# Fitting a nanobody to a Catenibacterium DUF2599 protein

A tryptophan, bulkiest of the amino acids, sits in a helix at the site explored here, on a DUF2599 domain-containing protein from Catenibacterium. The binder is a 126-residue nanobody with three binding loops, CDR1, CDR2 and CDR3. All structures and binding outcomes below are computed predictions, not assay measurements.

The target sequence is MDMLKASIKTYTYNEYFKSVKWITRKGVVSLSITPTSKLYGRTYNNANVLAVHAATAWSLLYKKHKSSSKWKNTASLEAQFNCHVIFAGPNKTPWNIEPHRTETNWAIVVKNFCNP

The starting nanobody is QVQLQESGGGLVQAGGSLRLSCAASGNTLRILANGWYRQAPGKERELVASIILNSYTNYADSVKGRFTISRDNAKNTVYLQMNSLKPEDTAVYYCAARTSYSSPGKIFEPSGWDYWGQGTQVTVSS

Residues are numbered sequentially along each chain, without an antibody numbering scheme. Every change is in the binder, and each mutant is made from, and compared with, the best design so far.

## CDR2 and the target's helices

Would Ser55Lys strengthen the binder's grip on the target? Yes, it is predicted to, and this mutant becomes the best design so far. The starting nanobody has no reliable placement on the target, whereas the new CDR2 lysine forms a salt bridge with the target's Glu78. A long, positively charged side chain can reach a carboxylate that serine cannot, which probably helps fix the binder's orientation.

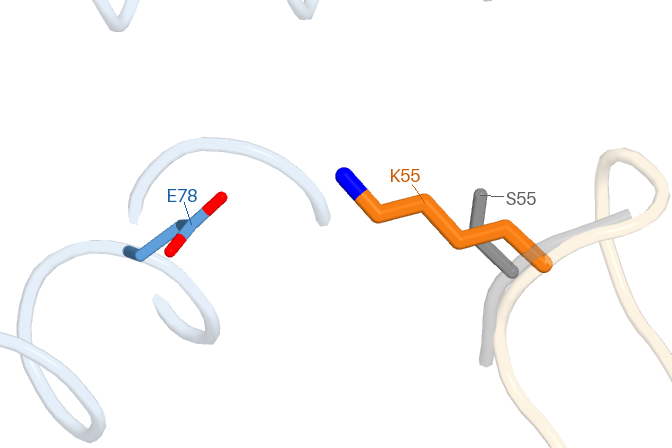
Ser55Lys beside the target's Glu78, with the old side chain in gray, the new one in orange and target residues in blue. Dashes in these pictures mark polar contacts in a single prediction; the description keeps to bonds found in a majority of the models.

Is binding enhanced by Leu53Ile? No, predicted binding is essentially unaltered, so leucine stays. It rests against the target's Ala47, Ala51 and Ile86, while isoleucine keeps only the latter two, and the binder's Pro104 loses the target's Phe113. Either isomer seems to suit this nonpolar patch at this stage.

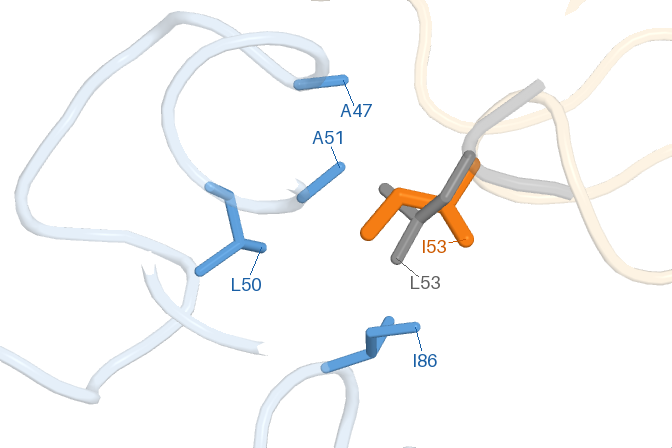
Leu53Ile with the target's Ala47, Leu50, Ala51 and Ile86.

If Asn58Asp were the only difference from the best design so far, would binding remain the same? Yes, the prediction is about the same, and the change is not kept. Both CDR2 side chains lie against the target's Ala107. They are similar in shape, and an alanine offers the new charge no partner.

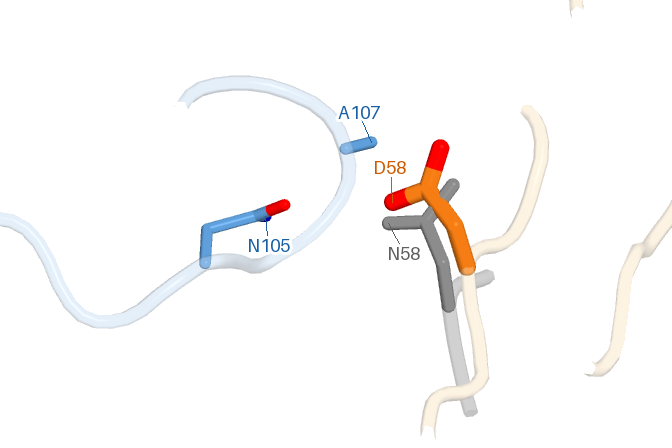
Asn58Asp with the target's Asn105 and Ala107.

## The loops around the target's Ile86 and Phe87

What does Leu32Asp + Arg98Gln + Pro104Lys do to complex formation? It is predicted to be strongly disfavored, and the mutant is dropped. Beforehand, Leu32 in CDR1 covers the target's Ile86 and Phe87. In CDR3, Arg98 grazes that same Phe87, and Pro104 sits against it and the target's Phe113. The mutant has no dependable placement. Charges facing these greasy residues are a plausible cause, though no single change can be blamed.

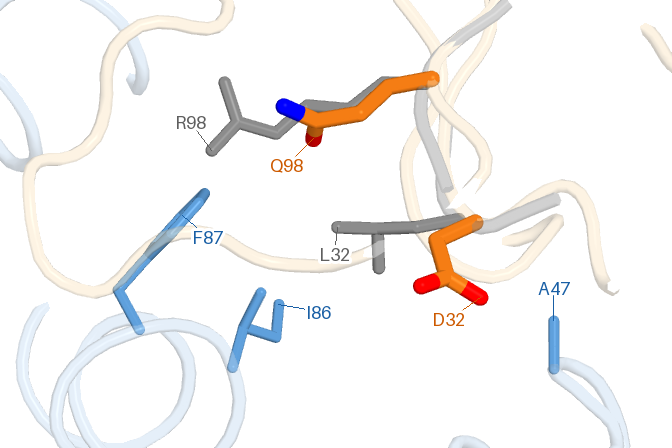
Leu32Asp and Arg98Gln with the target's Ala47, Ile86 and Phe87.

What's the binding verdict on Phe108Tyr? Predicted binding shows no real change, so phenylalanine stays. This CDR3 ring contacts the target's Ala107 and Val110; as tyrosine it keeps Ala107 and trades Val110 for Lys111. The binder's Leu53 also loses the target's Ala51. The added hydroxyl seems tolerated, with no clear benefit alone.

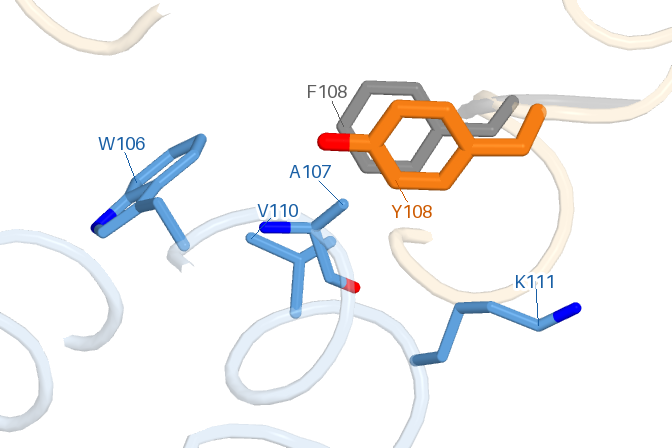
Phe108Tyr with the target's Trp106, Ala107, Val110 and Lys111.

Would Arg30Asn + Leu53Lys + Asn54His tighten the grip? No, the predicted grip is far weaker, and the mutant is set aside. Arg30 in CDR1 and Asn54 in CDR2 only brush the target's Asn45 and Asn48, respectively, while Leu53 occupies the patch at the target's Ala47, Ala51 and Ile86. After the changes, the binder cannot be placed reliably. Lysine on that nonpolar patch looks costly, but the other changes may contribute.

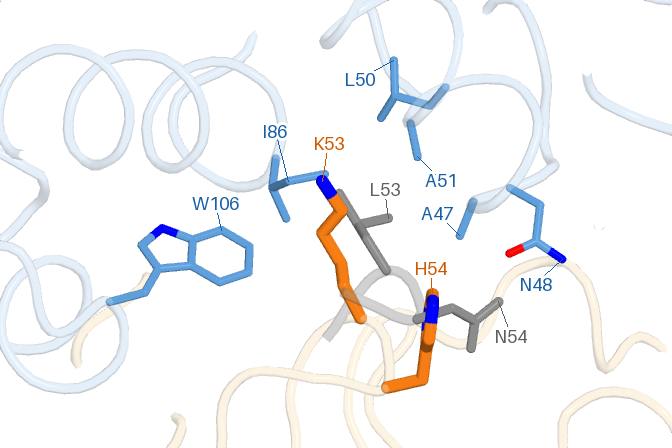
Leu53Lys and Asn54His with target residues including Ala47, Asn48, Ala51 and Ile86.

Does Tyr101Phe enhance binding? No, predicted binding is diminished, and tyrosine stays. This CDR3 residue lies against the target's Gly41, Leu50 and Ile86, and with phenylalanine the binder's position becomes uncertain. Only the hydroxyl is removed, so it appears to matter, although the existing contacts do not show why.

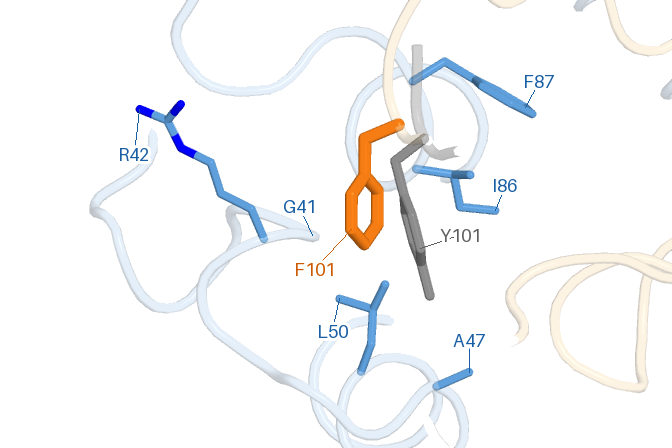
Tyr101Phe with target residues including Gly41, Leu50 and Ile86.

If Tyr101Phe + Ser102Ile + Gly105Trp were the only difference, would binding remain the same? No, it is expected to decrease, and none of these is kept. In CDR3, Ser102 skims the target's Phe87, and Gly105 its Val110, Lys111 and Phe113. Larger nonpolar side chains might fill such gaps, yet the placement is again uncertain. Tyr101Phe already fares worse alone, so the other changes evidently do not rescue it.

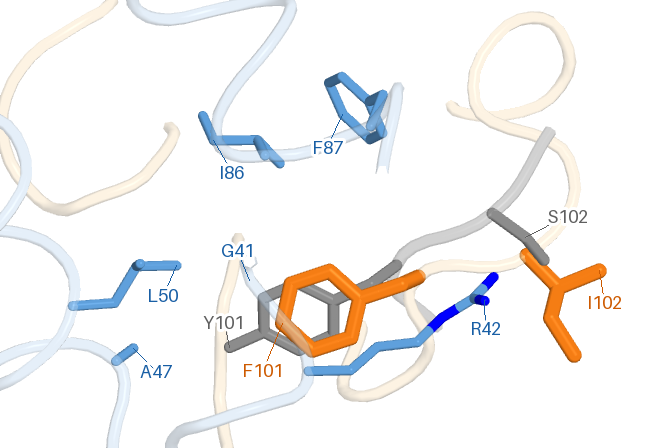
Tyr101Phe and Ser102Ile with target residues including Gly41, Leu50, Ile86 and Phe87.

How does Leu53Ile + Ile107Leu + Phe108Tyr affect complex formation? It is predicted to be favored, and all three changes are carried forward. Position 53 trades the target's Ala47 for Leu50, keeping Ala51 and Ile86. In CDR3, position 107 keeps the target's Val110 but leaves Phe87, and position 108 again swaps Val110 for Lys111. Leu53Ile and Phe108Tyr are each neutral alone, so the gain could come from Ile107Leu or from the combination.

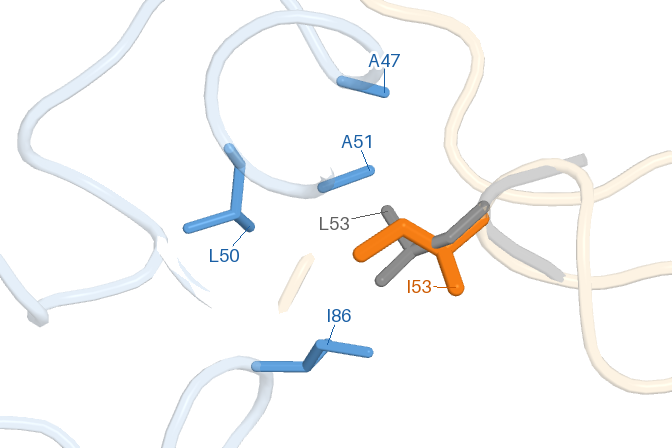
Leu53Ile with the target's Ala47, Leu50, Ala51 and Ile86.

## CDR3 and CDR2 around the target's Gly41 and Ala51

What's the verdict on Tyr101Leu? It is unfavorable, with much weaker predicted binding, and tyrosine is retained. In the best design so far, the ring contacts the target's Gly41 and Leu50. Leucine keeps Gly41 but meets Arg42 instead of Leu50, and the binder's Leu32 loses the target's Phe87. A shorter, branched side chain probably cannot span this surface as a flat ring does.

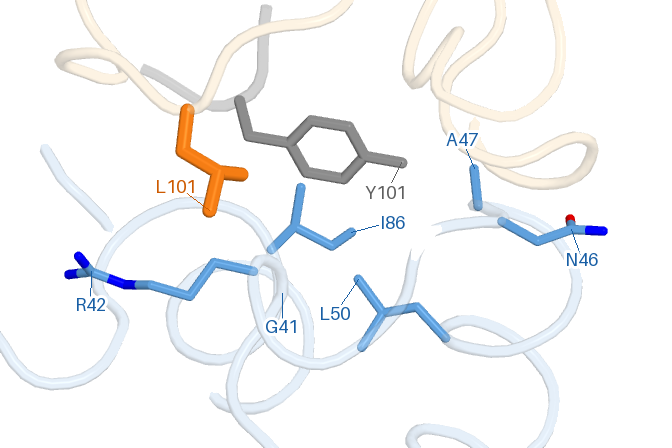
Tyr101Leu with target residues including Gly41, Arg42 and Leu50.

Would Asn54Val strengthen the grip? Yes, the modelled grip is stronger, and valine is carried forward. Asparagine makes only glancing contact with the target's Asn48, while valine lightly meets its Ala51, Asn82 and Ile86. A compact nonpolar side chain may suit this largely nonpolar spot, though such faint contacts explain the gain only in part.

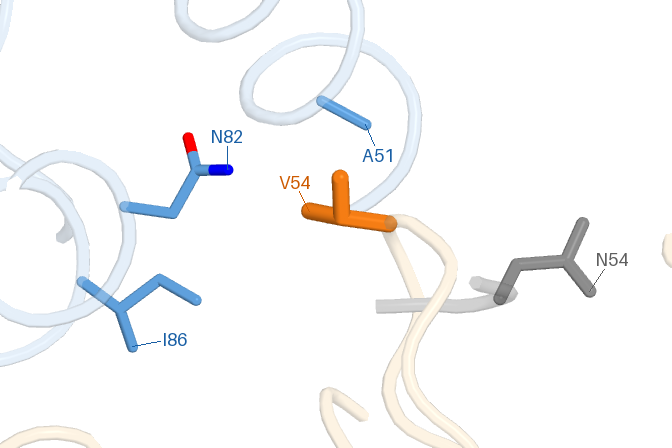
Asn54Val with the target's Ala51, Asn82 and Ile86, the old binder laid onto the new pose.

Is binding enhanced by Val54Trp + Tyr101Ile? No, predicted binding is greatly diminished, and the pair is dropped. Tryptophan leaves valine's spot to lie against the target's Asn48 and hydrogen-bond to it, while the binder's framework residue Asn73 loses its own bond to Asn48. Position 101 exchanges the target's Gly41 and Ile86 for Arg42. The new hydrogen bond does not save the mutant, and the blame cannot be divided here.

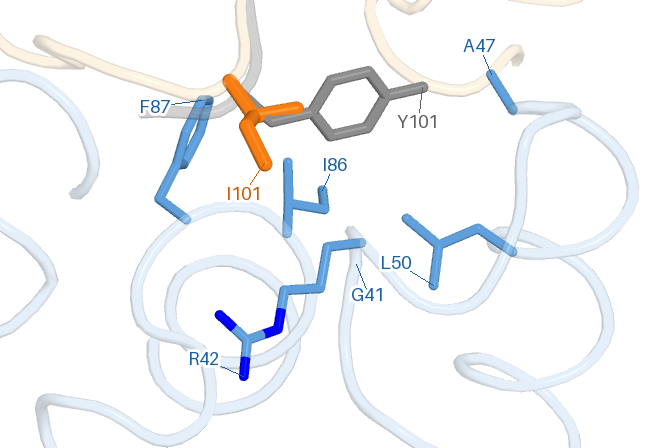
Tyr101Ile with target residues including Gly41, Arg42 and Ile86.

With Asn34Thr + Ile52Val as the only difference, would binding remain the same? No, it is predicted to increase, and both changes join the best design so far. Position 34 in CDR1 has no lasting target contact either way, and position 52 in CDR2 leans on the target's Trp106 before and after. The binder's Tyr101 regains the target's Leu50. The loops may be settling differently, but the contacts do not say which change helps.

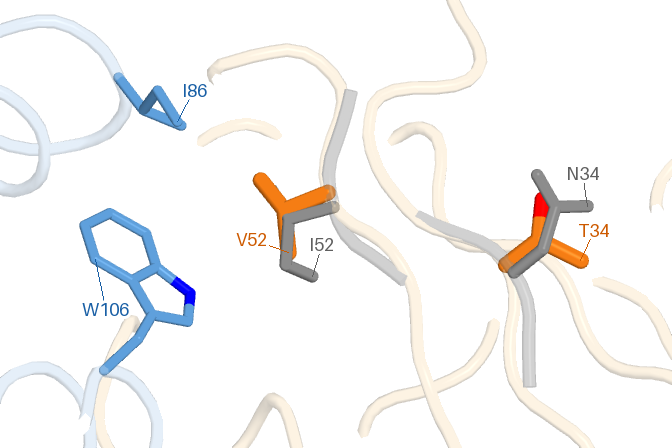
Ile52Val and Asn34Thr with the target's Ile86 and Trp106.

## From the target's Tyr44 loop to its Val110 helix

What does Arg30Lys do to complex formation? It is predicted to be strongly disfavored, so arginine stays. By now, Arg30 hydrogen-bonds to the backbone of the target's Gly41 and Tyr44 and rests on Asn45. Lysine keeps only the Asn45 contact. Elsewhere, the binder's Val54 loses the target's Ala51, while Tyr108 gains the target's Lys111. With the charge unchanged, the likely loss is arginine's broad guanidinium group, which can donate hydrogen bonds in several directions.

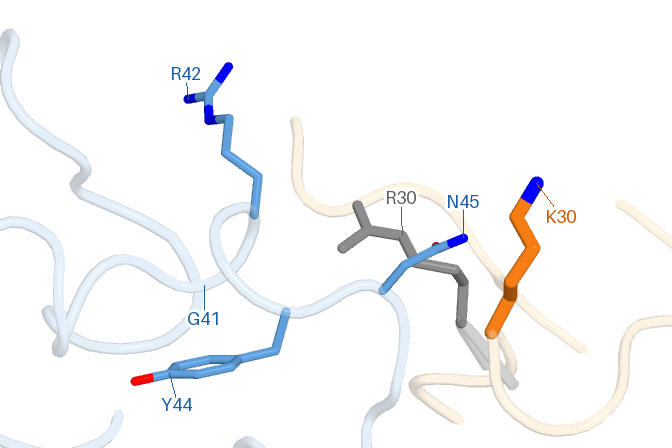
Arg30Lys with the target's Gly41, Arg42, Tyr44 and Asn45.

What's the binding verdict on Tyr101Ile alone? Predicted binding is much weaker, and the change is discarded. Tyrosine spans the target's Gly41, Leu50 and Ile86, whereas isoleucine merely grazes Ile86 and Phe87. The binder's Arg30 loses its bond to the target's Tyr44 backbone, although Val54 picks up the target's Trp106. This suggests that the tyrosine also helps hold CDR1 in position.

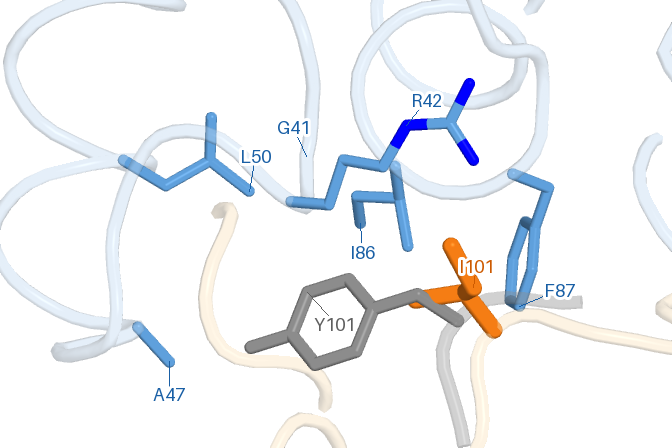
Tyr101Ile with target residues including Gly41, Leu50, Ile86 and Phe87.

Would Leu32Lys strengthen the grip? No, it is expected to weaken it greatly, and leucine stays. Both side chains contact the target's Ile86, but lysine brings a charge to that nonpolar surface, which may unsettle its neighbors. The binder's Val52 and Arg98 gain the target's Phe87, and Tyr101 gains a hydrogen bond to the target's Gly41 backbone. However, Tyr101 loses the target's Leu50, and Arg30 its bond to the target's Tyr44.

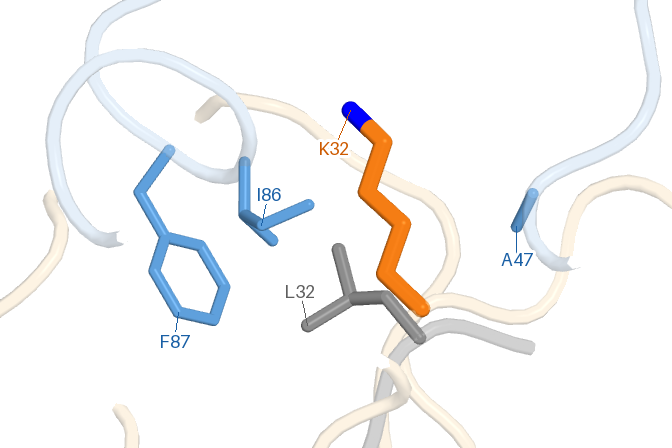
Leu32Lys with the target's Ala47, Ile86 and Phe87.

Does Ile53Met + Tyr101Val enhance binding? No, predicted binding falls sharply, and neither change is kept. Methionine adds the target's Leu50 and Ile86 to isoleucine's Ala47 and Ala51, but valine only brushes the target's Ile86 and Phe87. The binder's Arg30 loses the target's Tyr44 and Asn45, and Val54 loses the target's Ala51. The other mutants at position 101 make the missing tyrosine the likelier cause, though methionine is not tested alone.

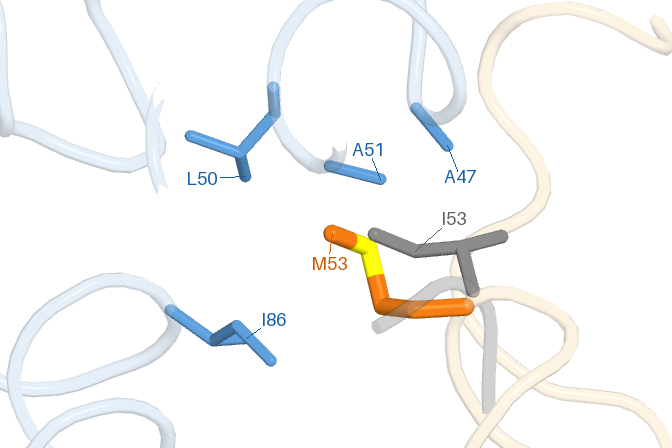
Ile53Met with the target's Ala47, Leu50, Ala51 and Ile86.

If Ile53Leu + Leu107Ile were the only difference, would binding remain the same? No, it is predicted to decrease greatly, so these reversions are dropped. Leu53 adds the target's Ile86, but neighboring Val54 loses both that residue and the target's Ala51. Ile107 only skims the target's Phe87 and Val110, where leucine sits firmly on Val110, while Tyr108 gains the target's Lys111. Side-chain branching seems to matter in this design, though the two changes cannot be separated.

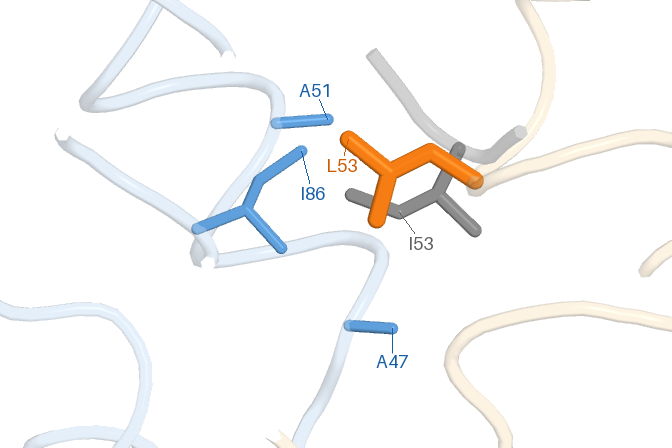
Ile53Leu with the target's Ala47, Ala51 and Ile86.

## What this target wants from a binder

The best design overall carries Asn34Thr + Ile52Val + Leu53Ile + Asn54Val + Ser55Lys + Ile107Leu + Phe108Tyr. It is predicted to bind far better than the starting nanobody, with a confidently modelled interface.

Its sequence is QVQLQESGGGLVQAGGSLRLSCAASGNTLRILATGWYRQAPGKERELVASIVIVKYTNYADSVKGRFTISRDNAKNTVYLQMNSLKPEDTAVYYCAARTSYSSPGKLYEPSGWDYWGQGTQVTVSS

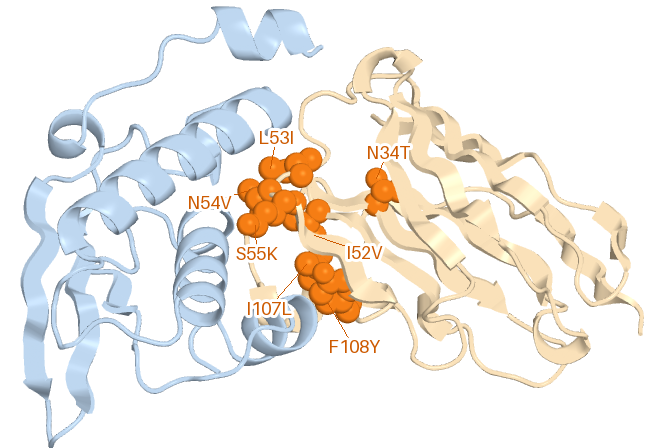
The whole final complex, with the target in pale blue, the binder in pale orange and side chains that differ from the start as orange spheres.

The predictions favor a nonpolar center made of the binder's Leu32, Val52, Ile53 and Val54, which together cover the target's Ala47, Ala51, Ile86 and Trp106. In CDR3, they favor tyrosine at 101, across the target's Gly41, Leu50 and Ile86. The binder's Pro104, Leu107 and Tyr108 extend the contact to the target's Phe87, Phe113, Val110 and Ala107, although Tyr108 and Ile53 show no gain individually.

Around that center, the predictions favor specific polar partners: lysine at 55 for the target's Glu78, and arginine at 30 for its Gly41 and Tyr44 backbone. The binder's Leu29 backbone, Tyr56 and Asn73 also hydrogen-bond to the target's Ala47 backbone, Asn82 and Asn48, respectively, but no mutant tests them.

The predictions argue against replacing Tyr101, even with phenylalanine, against lysine in place of Arg30, and against a charge at binder position 32. On the weaker evidence of combined changes, they also discourage charges at 53 or 104, bulky rings at 54, and restoring Leu53 and Ile107 together.